User: The target is arsenate reductase from an unclassified Flavobacteriaceae bacterium: MLHVFHNPRCKKSREAILFLKEKNLKFTEILYIKNGLSKDIIQSILEKLRIEPKDLLRTQEKIWKESYKNKNLNKKKLIDIIIEHPKLLERPIIISHDSGIIGRPIERLKSFIKSSKF

The starting nanobody is: DVQLVESGGGLVQAGGSLRVSCAASGRTSGILLMGWFRQAPGKEREFVAAISRSGRDTYYADSVKGRFTISRDSAKNTVYLQMNSLKPEDTAVYYCAADYLHVGYLVGQEGFYAYWGQGTQVTVSS

Structure prediction before any mutation:
């Protein structure tokens, strides 16, 4: 059972969904743009992926460039910013019980599935 | 792996009470959500109640609000469903379910849950 943080308006995110369907893998879609993110969900992502909050950020987004670029922001503040602006979360994110990855490019997702023996 | 074992099912008269339990074992430290679904004969499995690991967030189907209470014993990795004012319509197999993620708007969807018990029969006679 996998959980996919999915943005339907994102090509890379849709590619991941199609790949998982073609593999007949069980997964759920977490539509975080529509439904929001919590601190607990972001902490779960960080723990599964074993990364820092800065690694979750889409720094090309206008809101980041205009409001937060070149600021010295601690980890707690970065998490708060992602909660306030869910579009800043990199996508897709695929998690399992024990681990997870950012599923772009698609080859990262393919390797994750192969190594995790799903 | 996570194993879920339900207990406490049985026969009870309408208006009575029953408590069912679900004990989790295995990789339980990663479980963030536990809950109950039920399936009556000839019907789809439906959501009953769920509780977060902290116990702070609880969820109930409209059909059971005010009658059923979900709770947990954190020391024993056990979740309880106290069922009061039972009706014949509550007759079903009650399944325990668990997941490694807590997403509030998905707690009512059976497809969200990674782990399932074998179920316990609850029969409410008139």
């Amino acid at each position: 059972m996998l959980h996919v943080f999915h943005n339907p308006r994102c090509k890379k995110s849709r590619e991941a969904i199609l790949f998982l369907k073609e593999k007949n893998l069980k997964f759920t879609e977490i539509l975080y743009i529509k439904n929001g993110l919590s601190k607990d969900i972001i902490q779960s992502i960080l723990e599964k992926l074993r990364i820092e909050p800065k690694d979750l950020l889409r720094t090309q987004e206008k809101i980041w460039k205009e409001s937060y670029k070149n600021k010295n922001l601690n980890k707690k503040k970065l998490i708060d910013i992602i909660i306030e602006h869910p579009k800043l979360l990199e996508r897709p994110i695929i998690i399992s019980h024990d681990s997870g990855i950012i599923g772009r490019p698609i080859e990262r997702l393919k390797s994750f599935i192969k190594s995790s023996k799903f | 792996d996570v194993q879920l074992v339900e207990s406490g099912g049985g026969l009870v008269q309408a208006g009575g009470s029953l408590r069912v339990s679900c004990a989790a074992s295995g990789r339980t430290s990663g479980i963030l959500l536990m809950g109950w679904f039920r399936q009556a004969p000839g019907k789809e499995r439906e959501f009953v109640a769920a509780i977060s690991r902290s116990g702070r967030d609880t969820y109930y189907a409209d059909s059971v609000k005010g009658r059923f209470t979900i709770s947990r014993d954190s020391a024993k990795n056990t979740v309880y469903l106290q069922m009061n004012s039972l009706k014949p319509e509550d007759t079903a197999v009650y399944y325990c379910a668990a997941d490694y993620l807590h997403v509030g708007y998905l707690v009512g969807q059976e497809g969200f849950y990674a782990y399932w018990g074998q179920g316990t029969q609850v029969t409410v006679s008139s």

Where do they meet?

Model: The nanobody's CDR3 loop covers a patch of target strands, with D99, Y100, L101 and F112 gathered around target H3 and Y105 reaching target L31 and N35. In CDR1, R27 meets the target loop bearing H97 and D98. Every structure and binding outcome here comes from prediction, with nothing measured. Each variant is compared with its parent, the best design so far.

User: What do the nanobody swaps D99S, Y105R and L106V do?

Model: They are predicted to be very damaging. In the parent, D99 hydrogen-bonds to target H3 and Y105 to the backbone of target L31, while L106 is peripheral. The variant cannot be placed reliably, so losing those bonds is only a possible cause.

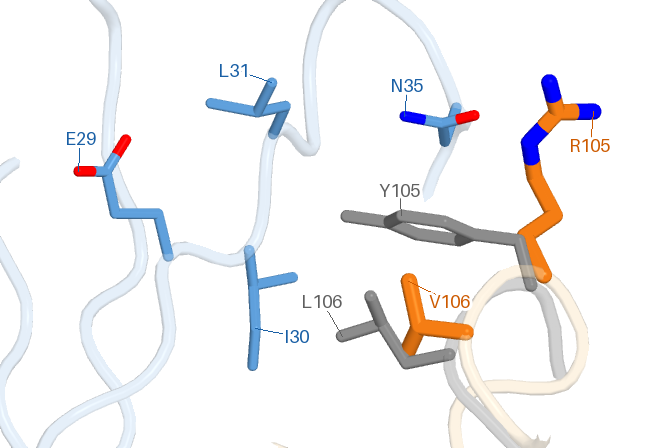
Y105R and L106V laid onto the parent's pose near target L31 and N35, with old side chains gray, new ones orange and target residues blue. The close-ups each come from a single predicted structure, whose polar contacts are dashed; the text goes by what most predictions agree on, which may be fewer bonds.

User: What about G30H and I31Y in CDR1, with G111F in CDR3?

Model: This variant ranks lower. H30 rests against target H97 and F111 against target T28, while Y31 finds no lasting partner. However, R27 loses its salt bridge to target D98 and Y115 its hydrogen bond to target H97, which may outweigh the added packing.

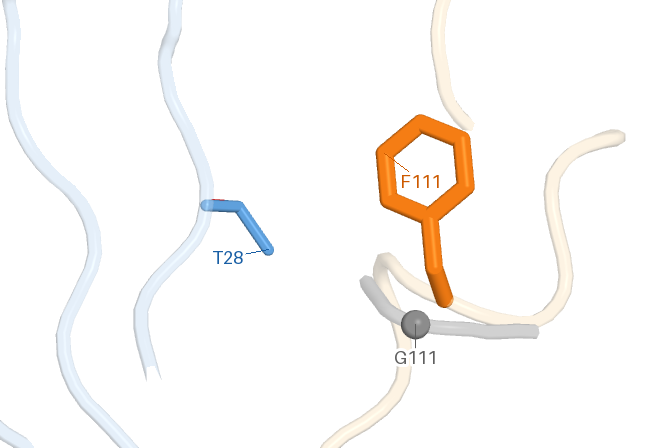
G111F beside target T28.

User: And G104P, F112Q and A114E, all in CDR3?

Model: Predicted binding is reduced. The F112 ring lies against target H3 and T28, whereas glutamine only grazes them. Position 114 still meets target M1, and 104 stays out of contact. Lost aromatic packing is a plausible cause, though it is not isolated.

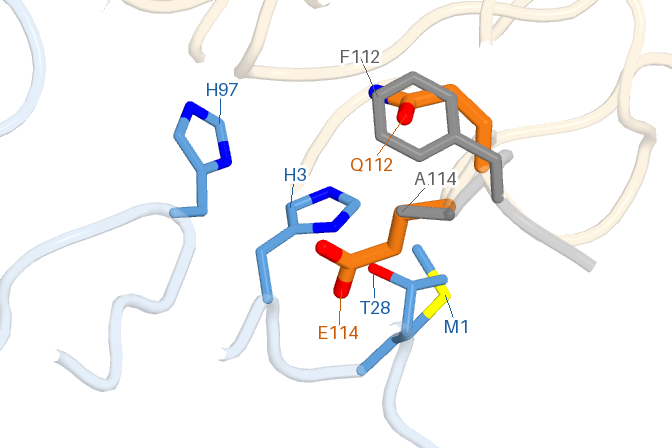
F112Q and A114E with target M1, H3 and T28.

User: How do V103L, L106G and F112Q fare?

Model: They are computed to be highly unfavorable, leaving no dependable binding geometry. The parent's V103 and L106 only brush the target around I30. The F112 ring is removed again, and glycine may also loosen CDR3.

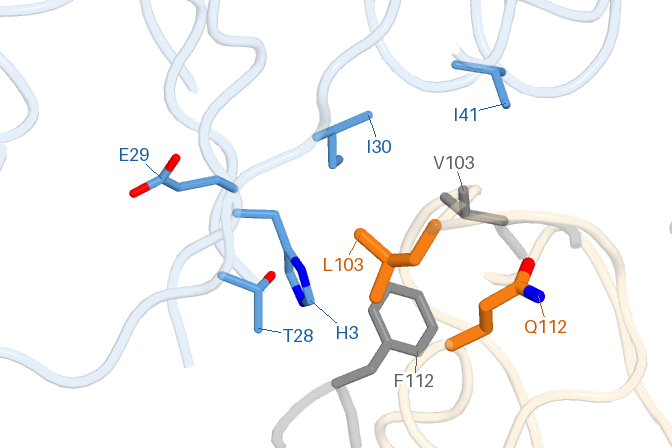
V103L and F112Q with target H3, T28, I30 and I41.

User: What happens with Y100D and G111P?

Model: The pair is predicted to impair binding greatly. Y100 fits against target H3, I95, S96 and H97 and hydrogen-bonds to the backbone of target M1 and I95. Aspartate instead forms a salt bridge with target K48 and a hydrogen bond with target H97, apparently poor compensation. Position 111 remains marginal.

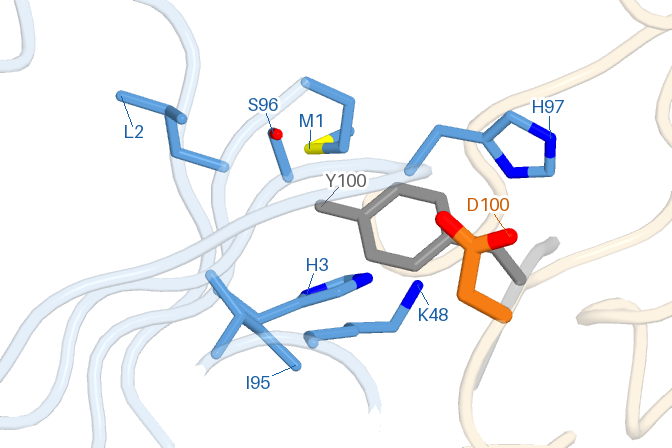
Y100D among target M1, H3, K48, I95 and H97.

User: What about G30L, L101Y and F112N?

Model: The variant ranks far lower, and its placement is uncertain. In the parent, G30 is peripheral, but L101 nestles against target H3, F5 and I95. Tyrosine may be too bulky for that largely hydrophobic spot, although losing F112 could also be responsible.

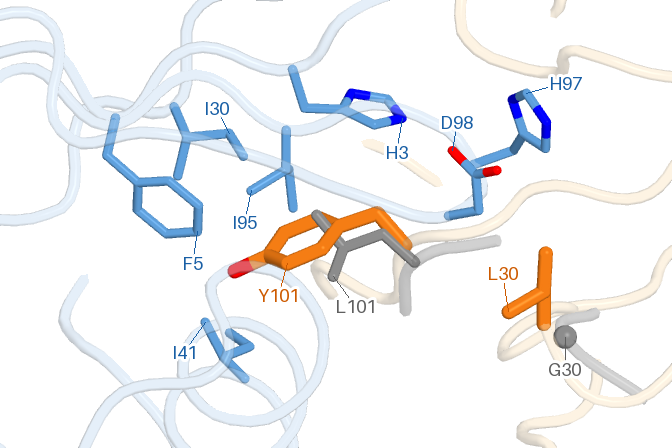
L101Y and G30L with target H3, F5, I95 and H97.

User: And Y105H, G111S and Y113D?

Model: Predicted binding is sharply reduced, with no trustworthy model of the new contacts. G111 and Y113 only skim the target around M1, whereas Y105 bonds to target L31 and leans on target N35. The shorter histidine might not span that distance.

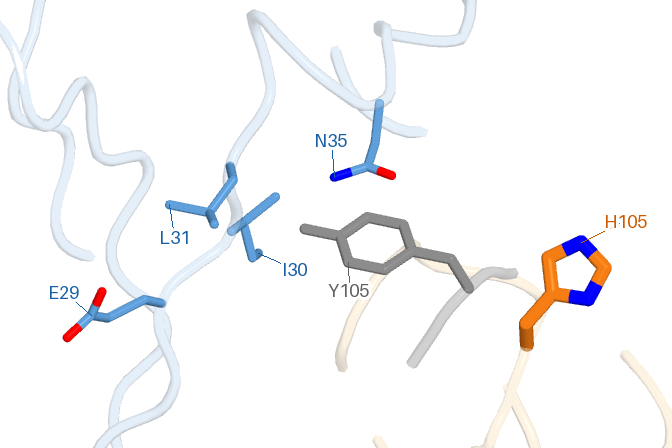
Y105H laid onto the parent's pose near target L31 and N35.

User: What do H102Y and G111N do?

Model: They are predicted to be advantageous, and this variant becomes the parent. Both CDR3 positions touch the target only lightly before and after, 102 near target I41 and now D40, and 111 near target M1 and T28. Y105 even loses its bond to target L31, so the contacts do not explain the gain.

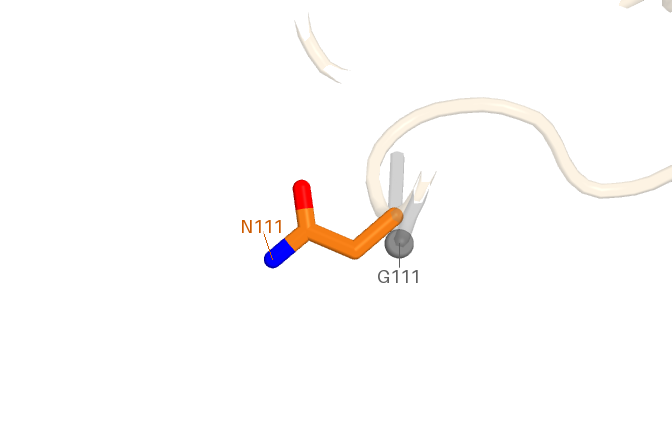
G111N, with no target residue close enough to be drawn.

User: How about L32K, G104P and Q109K?

Model: Predicted binding is improved, and all three swaps carry forward. In CDR1, L32 hardly reaches target S44, but the long, positive lysine forms a salt bridge with E47 on a target helix. Positions 104 and 109 still lack steady contacts, while Y105 gains a hydrogen bond to the backbone of target G36. The charge pair is a likely contributor, though proline could also help by stiffening CDR3.

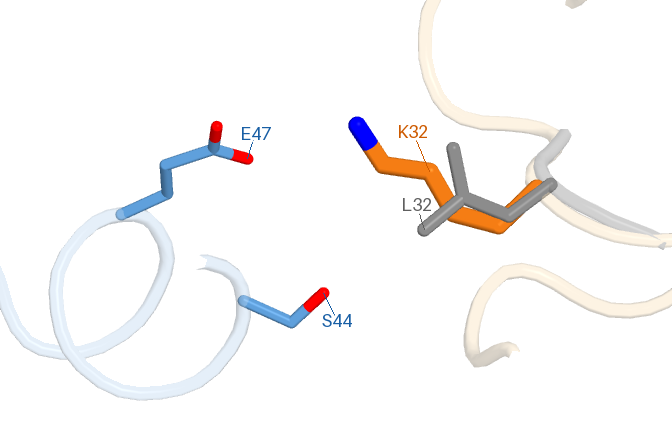
L32K beside target S44 and E47.

User: On that parent, what do D99Y and L101P do?

Model: They rank far lower, and no convincing complex emerges. The swaps remove the aspartate that bonds to target H3 and the leucine that covers target F5 and I95. Proline may also distort the loop here.

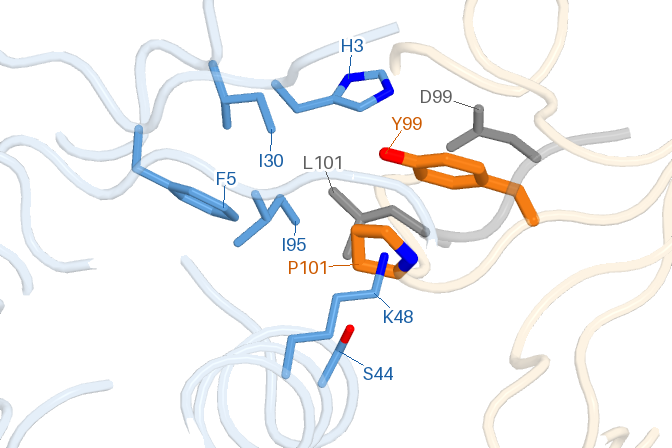
L101P and D99Y with target H3, F5 and I95.

User: And F112N with A114W?

Model: This pair is computed to be strongly unfavorable. Asparagine scarcely reaches target H3, where F112 sits snugly. Tryptophan keeps alanine's contact with target M1 and adds target H97, but R27 loses its hold on target H97 and D98, perhaps crowded out by the large ring.

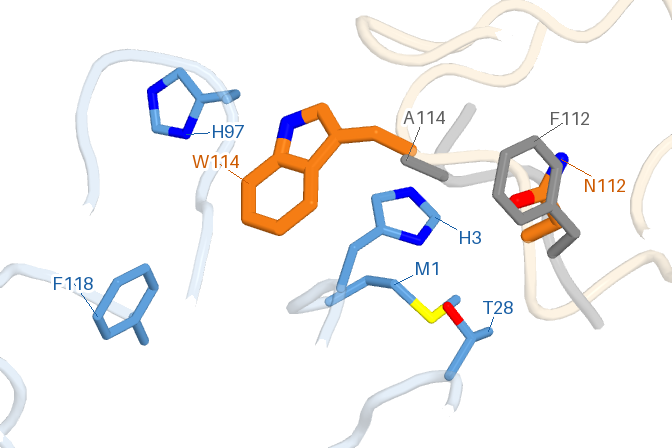
A114W and F112N with target M1, H3 and H97.

User: What comes of R27S and Y105L?

Model: They are predicted to be severely damaging. Serine keeps none of arginine's contacts with target H97 and D98, and Y115 also lets go of target H97. Leucine still meets target N35 but lacks tyrosine's packing against target I30 and bond to target G36. Either set of losses could matter.

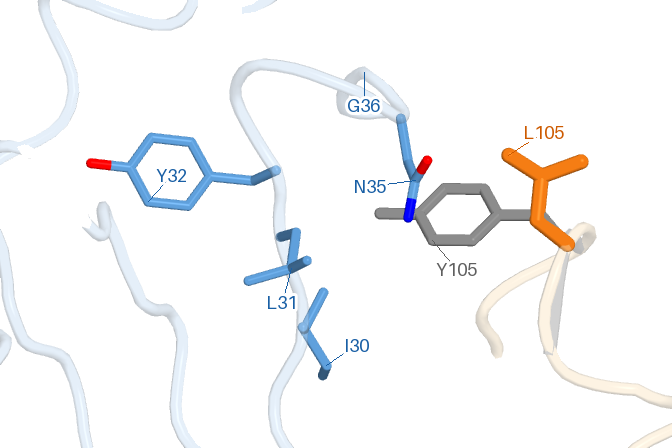
Y105L with target I30, N35 and G36.

User: What about I31M and L106V?

Model: Predicted binding is essentially unchanged, so the parent stays. Methionine settles against target H97, which isoleucine only brushes, and valine gives up a faint contact with target I30. Elsewhere, Y100 loses a bond to the backbone of target H3 and A114 leaves target M1, so gains and losses may cancel.

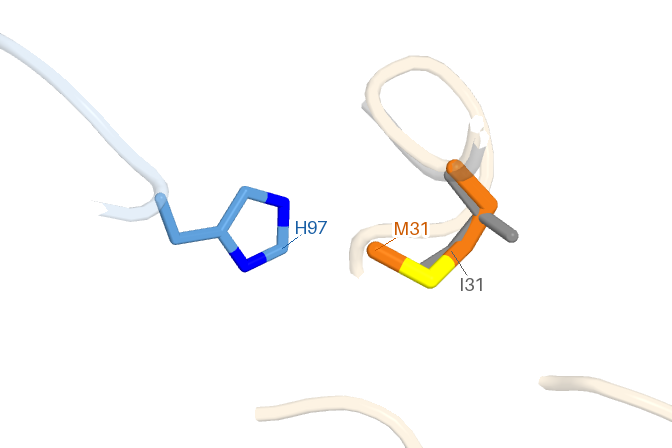
I31M beside target H97.

User: And Y105M with F112S?

Model: The variant ranks much lower. Methionine retains only a glancing contact with target N35, losing target I30 and G36, and serine barely reaches target H3. Both swaps remove broad aromatic surfaces, which probably costs packing.

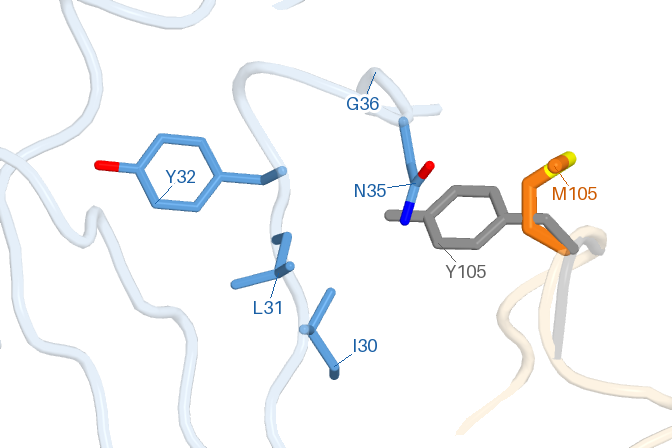
Y105M with target I30, N35 and G36.

User: How do Y105W and E110P fare?

Model: They are predicted to be tolerated, ranking about level, and are not carried forward. In place of tyrosine's contacts, tryptophan hydrogen-bonds to target N35 and lies against target N35, G36 and I41. Position 110 has no steady partner either way. This suggests that another large aromatic hydrogen-bond donor can serve at 105.

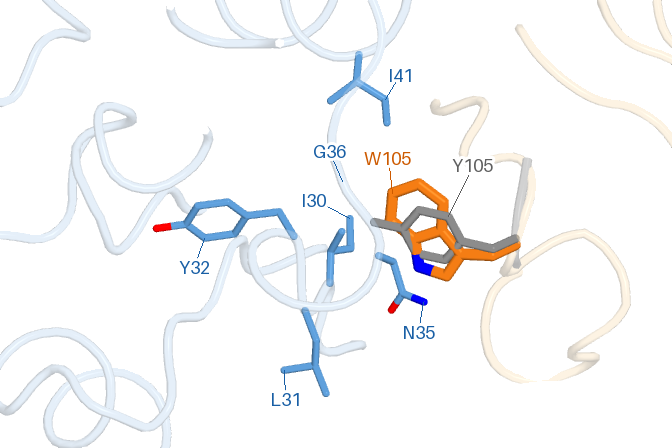
Y105W with target N35, G36 and I41.

User: What about Y100T, L101H and A114Y?

Model: These swaps are predicted to impair binding severely, leaving the docking uncertain. Threonine probably cannot match Y100's reach to the target backbone, and histidine brings polarity where L101 meets target F5 and I95. Tyrosine also adds bulk where A114 meets target M1.

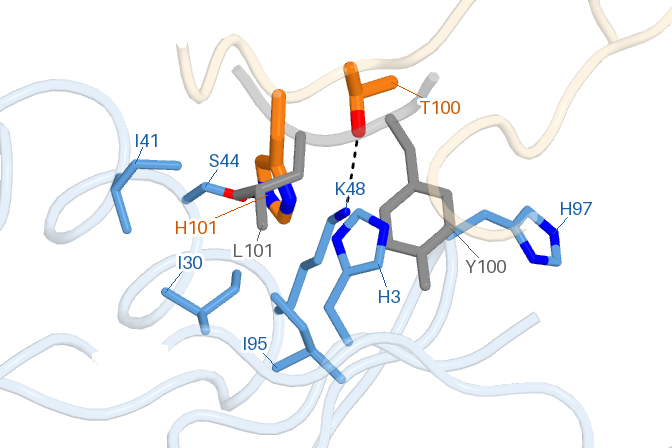
L101H and Y100T with target H3, I95 and H97.

User: And R27N, Y100N and L101P?

Model: Predicted binding is greatly reduced, with no reliable arrangement of the two proteins. The charge that pairs with target D98 goes, along with two side chains that cover target H3 and I95. Their separate effects cannot be told apart.

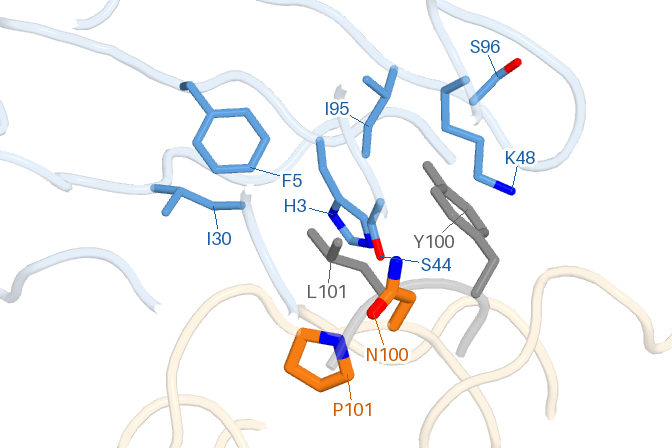
Y100N and L101P laid onto the parent's pose near target H3, F5 and I95.

User: What do Y100V, L101F and F112L do?

Model: They are computed to be very unfavorable, and the new contacts cannot be assigned with confidence. All three parent residues press against target H3. Since the replacements are all hydrophobic, shape and Y100's hydrogen bonds probably matter beyond greasiness alone.

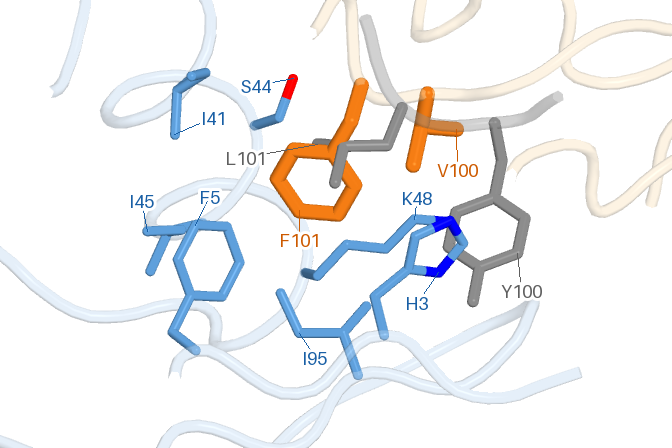
L101F and Y100V with target H3, F5 and I95.

User: Which design ranks highest overall?

Model: The one carrying L32K, H102Y, G104P, Q109K and G111N ranks far higher than the start and has a confidently predicted interface. Its sequence is: DVQLVESGGGLVQAGGSLRVSCAASGRTSGIKLMGWFRQAPGKEREFVAAISRSGRDTYYADSVKGRFTISRDSAKNTVYLQMNSLKPEDTAVYYCAADYLYVPYLVGKENFYAYWGQGTQVTVSS

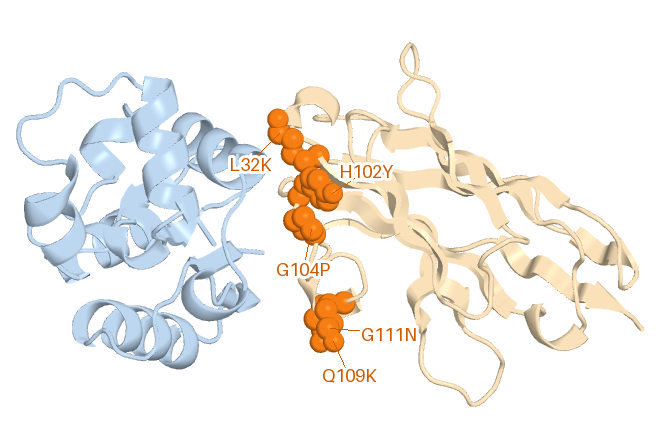
The whole final complex, with the target pale blue, the nanobody pale orange and side chains that differ from the start as orange spheres.

User: What does this target want from a binder?

Model: The predictions favor a closely fitted CDR3 around target H3, F5 and I95: a hydrogen-bonding aspartate at 99, tyrosine at 100, leucine at 101 and an aromatic ring at 112. At 105, they favor tyrosine or tryptophan, which can both pack and donate a hydrogen bond near target N35 and G36.

Around that core, they favor positive side chains facing target acids, R27 with target D98 and K32 with target E47. Y115 holds target H97, while Y102 and V103 rest on the target helix at D40 and I41.

They argue against shrinking 100 or 112, replacing L101, putting a nonaromatic residue at 105, or adding bulk that may dislodge R27. Because the swaps always come in groups, each single-position preference remains an inference.